Interviewer: The target is a STAS domain-containing protein from Vibrionaceae: MGFSLGEQLDITQVMDLKDRLQAELEQSDSLLIDGSEVSRVDAPGLQLLLTARNLCNNQSIGWKWEGASGELVGAAKTLGLIEPLGLVDFAE

The starting binder is a nanobody, numbered sequentially along its chain: QLQLVESGGGLVQAGGSLRLSCTASGSSDYLGWFRQGPGKEREFVAVINTGGGTTYYVDSVKGRFTISRDNAKNTLYLQMNSLKSEDTAVYYCAAIFLRDINPDYWGKGTRVTVSS

The two are predicted to dock like this:
Amino acid sequence: MGFSLGEQLDITQVMDLKDRLQAELEQSDSLLIDGSEVSRVDAPGLQLLLTARNLCNNQSIGWKWEGASGELVGAAKTLGLIEPLGLVDFAE
Amino acid sequence: QLQLVESGGGLVQAGGSLRLSCTASGSSDYLGWFRQGPGKEREFVAVINTGGGTTYYVDSVKGRFTISRDNAKNTLYLQMNSLKSEDTAVYYCAAIFLRDINPDYWGKGTRVTVSS
Repeated sequence: MGFSLGEQLDITQVMDLKDRLQAELEQSDSLLIDGSEVSRVDAPGLQLLLTARNLCNNQSIGWKWEGASGELVGAAKTLGLIEPLGLVDFAE
Repeated sequence: QLQLVESGGGLVQAGGSLRLSCTASGSSDYLGWFRQGPGKEREFVAVINTGGGTTYYVDSVKGRFTISRDNAKNTLYLQMNSLKSEDTAVYYCAAIFLRDINPDYWGKGTRVTVSS
């Protein structure tokens, strides 16, 4: 039942990801995110996730990770986004 | 509100060229082209960062398509060379914003048909 980020969390997918996020957040009081399959990630992709988390916080929607790939965690660490994205439990 | 107007589509023989244009009425983080072929889902073609000009292309068009901007005219271009029948699609101009999750802005599309 998680919200899968798929394999590409990057500029090529941000528009589709926004559509999927909008639909999910209209139906739920929480977002359970599965980032375990992410193999390509860039700054635009991570920025969209940060935007989504800020929205969730403002609307009291839960934000929780089901899983996170090494590529996702590594990119978040490089950009200083581990704590802002709620990935502390997955960082080494 | 941002408005996007595409033009330049048409019928062209394989191996030929077309140049698509998109006039934007405002600013965004990225401007790009997407396309939807017959019976297919919409797919990414190319994008340009409006700040630094960095570009990205889907692999199937690399070396054949070039995305560019004319900042003075606020106009986005897609130069399409060595066209193939699989390039047949409705091409959409898009403005991408990363600061909200509301739907991005899309043009109405311009049809490109590549005949054999």

Where do they meet?

Designer: At a mostly helical site. The binder's Tyr30 and Val47 lie against target Ile11, its Phe34, Ile96 and Trp106 surround target Met15, and its long loop runs past target Lys18. All structures and outcomes here are model predictions, untested by experiment.

Interviewer: Could you tell me whether changing binder Asp100 to Thr improves affinity?

Designer: Yes, predicted affinity improves, and this becomes the reference, the best design so far and the base for further changes. Thr gives up a salt bridge with target Lys18 but keeps the backbone hydrogen bond. The charge seems dispensable, though the contacts don't explain the gain.

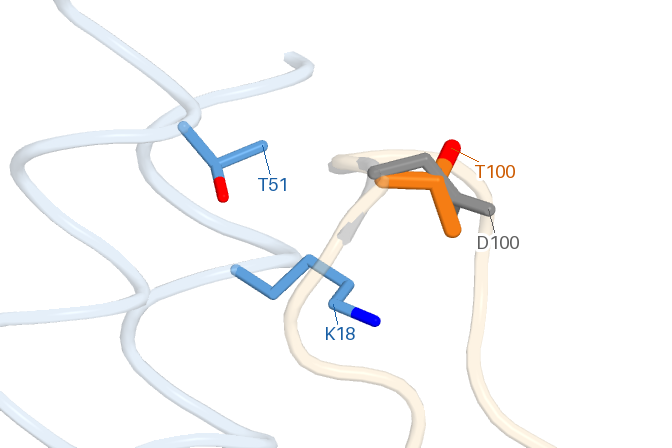
Binder Asp100 to Thr, with the old side chain gray, the new one orange, and target Lys18 and Thr51 blue. These views use one predicted model apiece and draw its polar contacts as dashes; the discussion ignores those that don't recur across predictions.

Interviewer: Where does Tyr56 to Ile with Pro103 to Asn land relative to the reference?

Designer: Above it in the predictions, so both are kept. Ile56 grazes target Ile11, where Tyr had no stable contact. Pro103 rested on target Gln22, whereas Asn lies against Met15 and Lys18 and hydrogen-bonds to Asp19 and the Met15 backbone. Nearby, binder Asn102 switches its hydrogen bond from target Lys18 to Gln22. An amide can donate hydrogen bonds that proline cannot, which may help, but neither change can be credited alone.

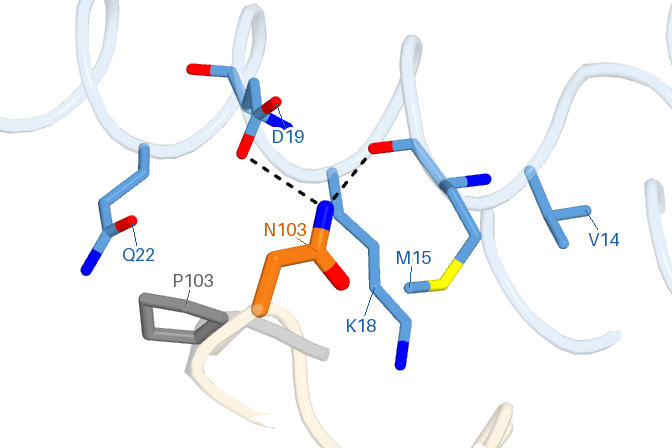
Binder Pro103 to Asn, with target Met15, Lys18, Asp19 and Gln22.

Interviewer: I'm thinking about Ile96 to Leu. Worth it?

Designer: Probably not; binding is predicted to fall sharply. Leu keeps target Ile11 and Met15 and adds Val14, so the contacts don't account for the loss. Perhaps isoleucine's branching next to the backbone fits better.

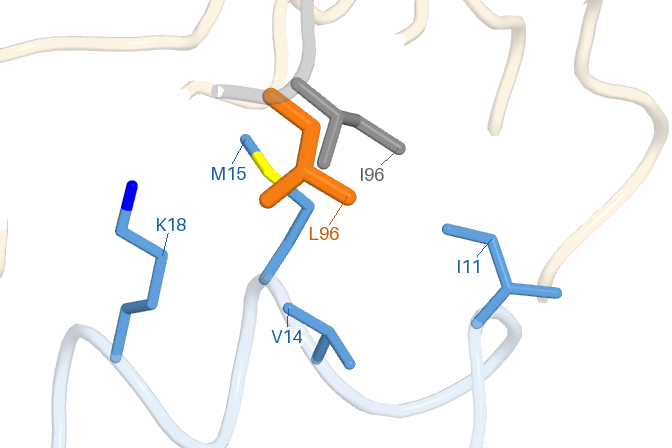
Binder Ile96 to Leu, with target Ile11, Val14 and Met15.

Interviewer: Is Phe97 to Tyr a gain-of-affinity change?

Designer: No, predicted affinity is about unchanged, and the reference stands. Both residues bond to target Lys18 through the backbone, and the added hydroxyl finds no target partner. Binder Asn102 loses its hydrogen bond to target Gln22.

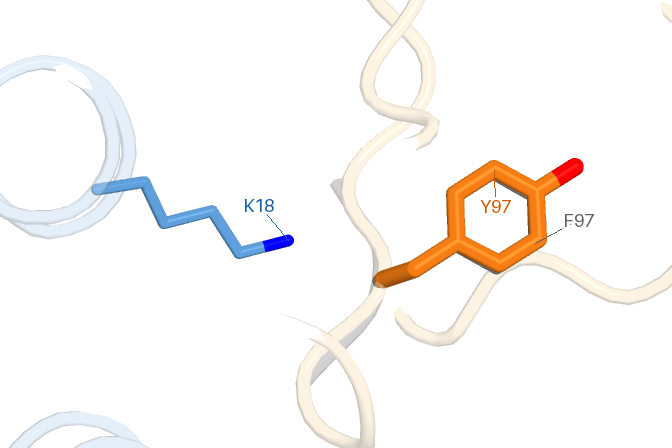
Binder Phe97 to Tyr, beside target Lys18.

Interviewer: Explain briefly how Phe97 to Leu with Asn103 to Asp changes binding.

Designer: It leaves modelled binding about as is, so neither is kept. Leu97 retains the backbone bond to target Lys18. Asp103 loses the hydrogen bonds to target Met15 and Asp19, as might be expected of a carboxylate that cannot donate them. Binder Ile101 picks up target Leu48 and Thr51, possibly compensating.

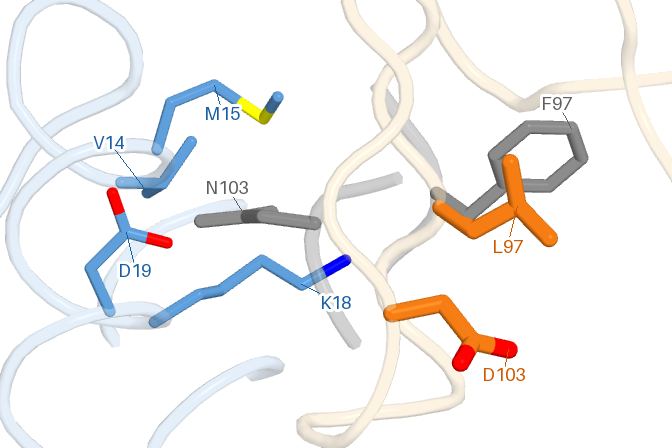
Binder Phe97 to Leu and Asn103 to Asp, with target Met15, Lys18 and Asp19.

Interviewer: Could you tell me whether Asn102 to Phe with Asn103 to Lys improves affinity?

Designer: No, predicted affinity drops. Phe102 trades a hydrogen bond to target Gln22 for broad packing that includes Leu21, Leu48 and Leu55. Lys103 loses the asparagine's hydrogen bonds and only skims target Lys18. The binder also shifts, and its residues 97 and 100 lose their backbone bonds to that lysine, which may outweigh the new packing.

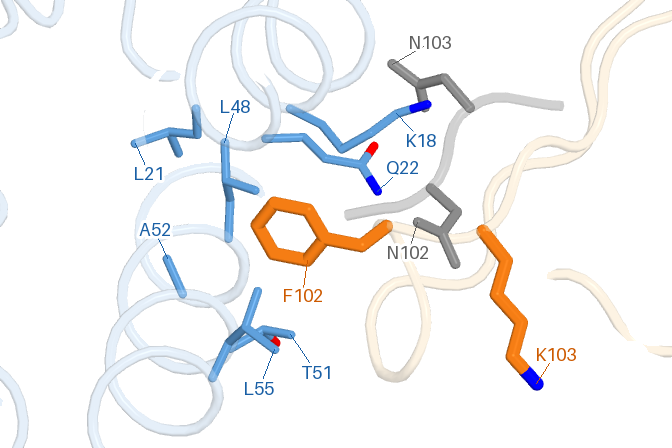
Binder Asn102 to Phe and Asn103 to Lys, with target Lys18, Leu21, Gln22, Leu48 and Leu55.

Interviewer: Where does Tyr30 to Leu land against the reference?

Designer: Far below it, as modelled. Tyr spans target Ile11 and Pro44, while Leu reaches only Ile11, and binder Val47 loses its own contact there. The aromatic ring probably supplies the reach and flat surface to cover both target residues.

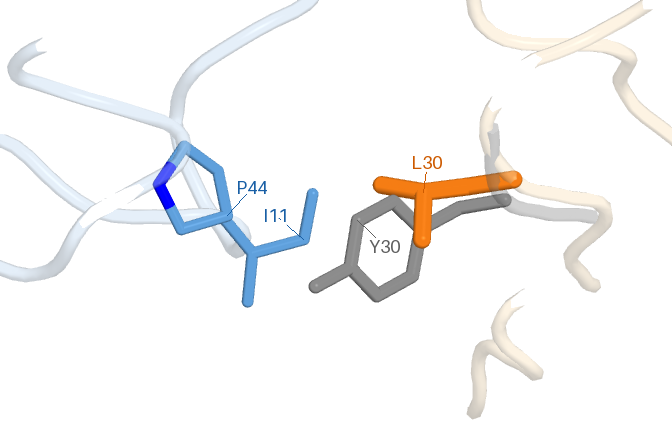
Binder Tyr30 to Leu, with target Ile11 and Pro44.

Interviewer: What about Phe97 to Val? Worth it?

Designer: Probably, yes. A gain in binding is predicted, and Val97 joins the reference. The backbone bond to target Lys18 persists, while binder Asn102 loses a hydrogen bond to target Gln22, leaving a backbone one. That doesn't explain the gain, though a small, beta-branched residue may favor the loop's bound shape.

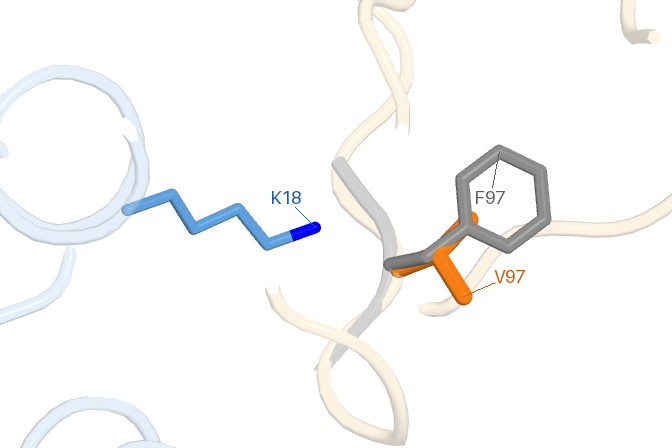
Binder Phe97 to Val, beside target Lys18.

Interviewer: Does Tyr30 to Val with Asn102 to Tyr bring a gain in affinity?

Designer: No, it greatly reduces predicted affinity. The design cannot be placed reliably on the target, so its contacts are unknown. It removes the ring that covers target Ile11 and Pro44 and adds bulk near Gln22; either could be responsible.

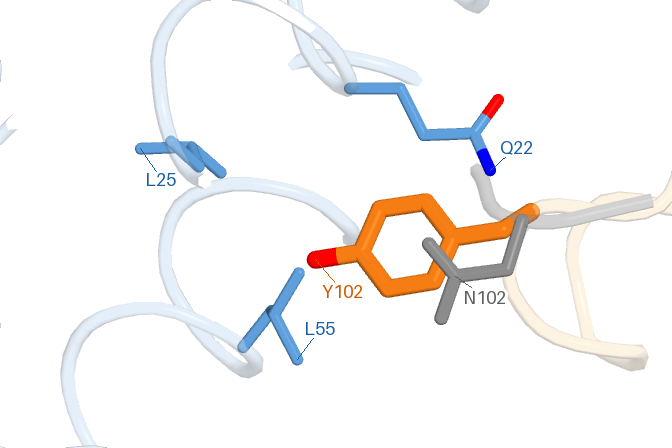
Binder Asn102 to Tyr, overlaid on the earlier design's pose, with target Gln22, Leu25 and Leu55.

Interviewer: How does Arg99 to Thr with Thr100 to Tyr change binding?

Designer: It erodes predicted binding. Residue 99 only brushes target Thr51 either way, and residue 100 keeps its backbone bond to target Lys18. Binder Ile101 even gains contact with target Thr51, so the cause is unclear.

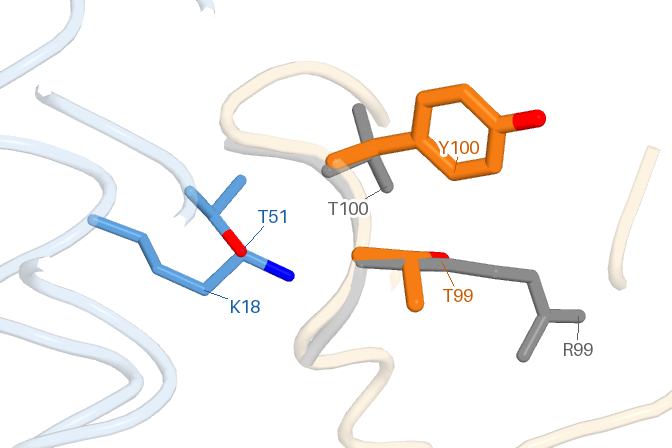
Binder Arg99 to Thr and Thr100 to Tyr, with target Lys18 and Thr51.

Interviewer: Could you tell me whether Asn102 to Phe alone improves affinity?

Designer: No, computed affinity drops. The ring again covers the target's patch around Leu21, Leu48 and Leu55, replacing the backbone bond to Gln22. But binder Val97 and Leu98 lose their backbone bonds to target Lys18 and Thr51, respectively. Making room for the ring seems to pull the loop off its other attachments.

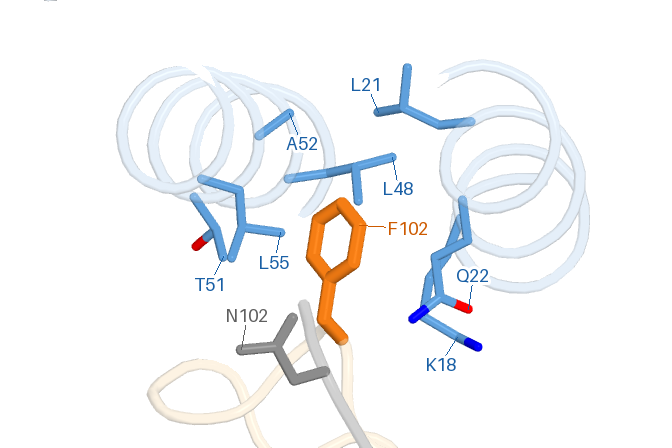
Binder Asn102 to Phe, with the old binder overlaid on the new pose, near target Lys18, Leu21, Leu48 and Leu55.

Interviewer: Where does Val47 to Phe land relative to the reference?

Designer: Far below it in the predictions. Val sits against target Ile11, whereas Phe makes no lasting target contact. Binder Ile56 takes up contact with that isoleucine, and binder Ile96 loses target Val14. The ring is probably too large for this spot.

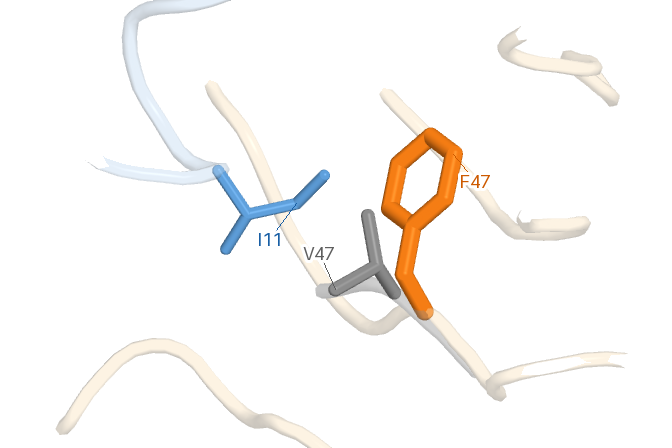
Binder Val47 to Phe, with target Ile11.

Interviewer: I'm considering Leu98 to Asn. Worth it?

Designer: Probably not; a steep fall in binding is predicted. Leu nestles against target Pro44 and Gln47 and makes a backbone bond to Thr51. With Asn, no dependable binding arrangement emerges. A polar amide is plausibly a poor substitute for that nonpolar packing.

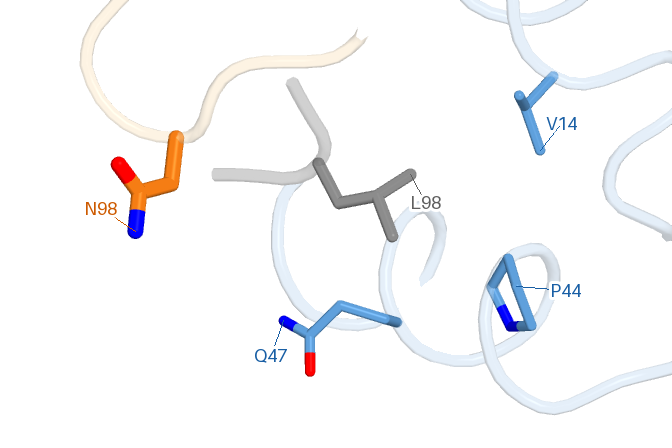
Binder Leu98 to Asn, overlaid on the earlier design's pose, with target Val14, Pro44 and Gln47.

Interviewer: Is Thr100 to Tyr by itself a gain-of-affinity change?

Designer: No, it reduces predicted affinity even with Arg99 left in place. The backbone bond to target Lys18 remains, and binder Ile101 adds target Leu48 and Thr51, so the contacts offer no clear reason. Thr may suit the loop's shape better than either Asp or Tyr.

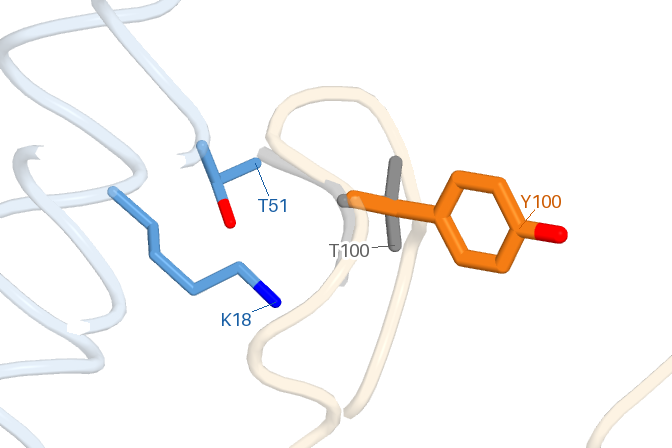
Binder Thr100 to Tyr, with target Lys18 and Thr51.

Interviewer: Explain briefly how Ile96 to Met with Arg99 to Gln changes binding.

Designer: It severely erodes modelled binding. Met96 keeps target Ile11 and Met15 but loses Val14, which Ile touches in the current reference. Gln99, like Arg, hardly meets target Thr51. Given the earlier Leu result, I suspect position 96, although this pair doesn't isolate it.

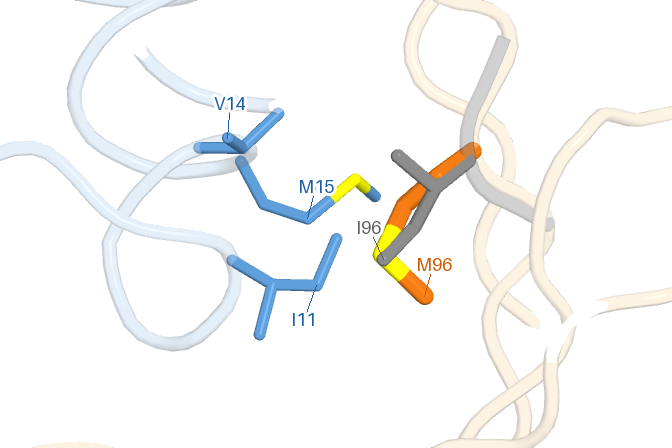
Binder Ile96 to Met, with target Ile11, Val14 and Met15.

Interviewer: Could you tell me whether Asn102 to Ala improves affinity?

Designer: Yes, predicted affinity improves, and Ala102 is kept. Its backbone bond goes to target Lys18 instead of Gln22, and binder Asn103 regains hydrogen bonds to target Asp19 and the Met15 backbone that had lapsed in the reference. A small side chain may let the loop settle against the helix.

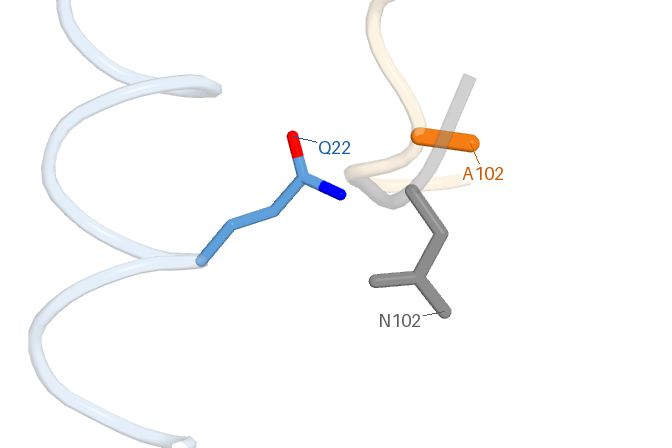
Binder Asn102 to Ala, beside target Gln22.

Interviewer: Which design is best overall?

Designer: The one combining Tyr56 to Ile, Phe97 to Val, Asp100 to Thr, Asn102 to Ala and Pro103 to Asn. It is predicted to bind far better than the start, with a confidently modelled interface: QLQLVESGGGLVQAGGSLRLSCTASGSSDYLGWFRQGPGKEREFVAVINTGGGTTIYVDSVKGRFTISRDNAKNTLYLQMNSLKSEDTAVYYCAAIVLRTIANDYWGKGTRVTVSS

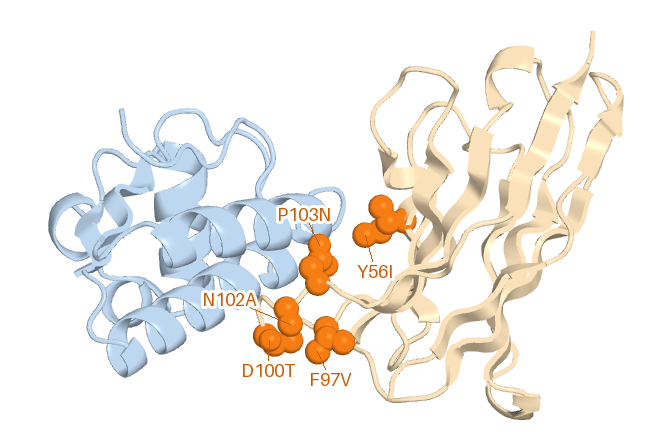
The final complex, with the target pale blue, the binder pale orange and the side chains that differ from the start as orange spheres.

Interviewer: So what does this target want from a binder?

Designer: The predictions favor closely fitted nonpolar side chains over the target's Ile11, Val14, Met15 and Pro44. On the binder, that means aromatic Tyr30, compact Val47, beta-branched Ile96 and aliphatic Leu98; every design altering one of these fares far worse. Binder Phe34 and Trp106 also cover target Met15, and binder Phe44 meets target Thr12, though none of them is varied.

Around target Lys18, they favor backbone hydrogen bonds from binder positions 97, 100 and 102, with the small side chains Val, Thr and Ala. Binder Asn103 offers a donor to target Met15 and Asp19, though its individual value is uncertain. They argue against bulky rings at binder positions 47, 100 and 102, against a polar residue like Asn at 98, and against extra packing that costs the loop its backbone bonds.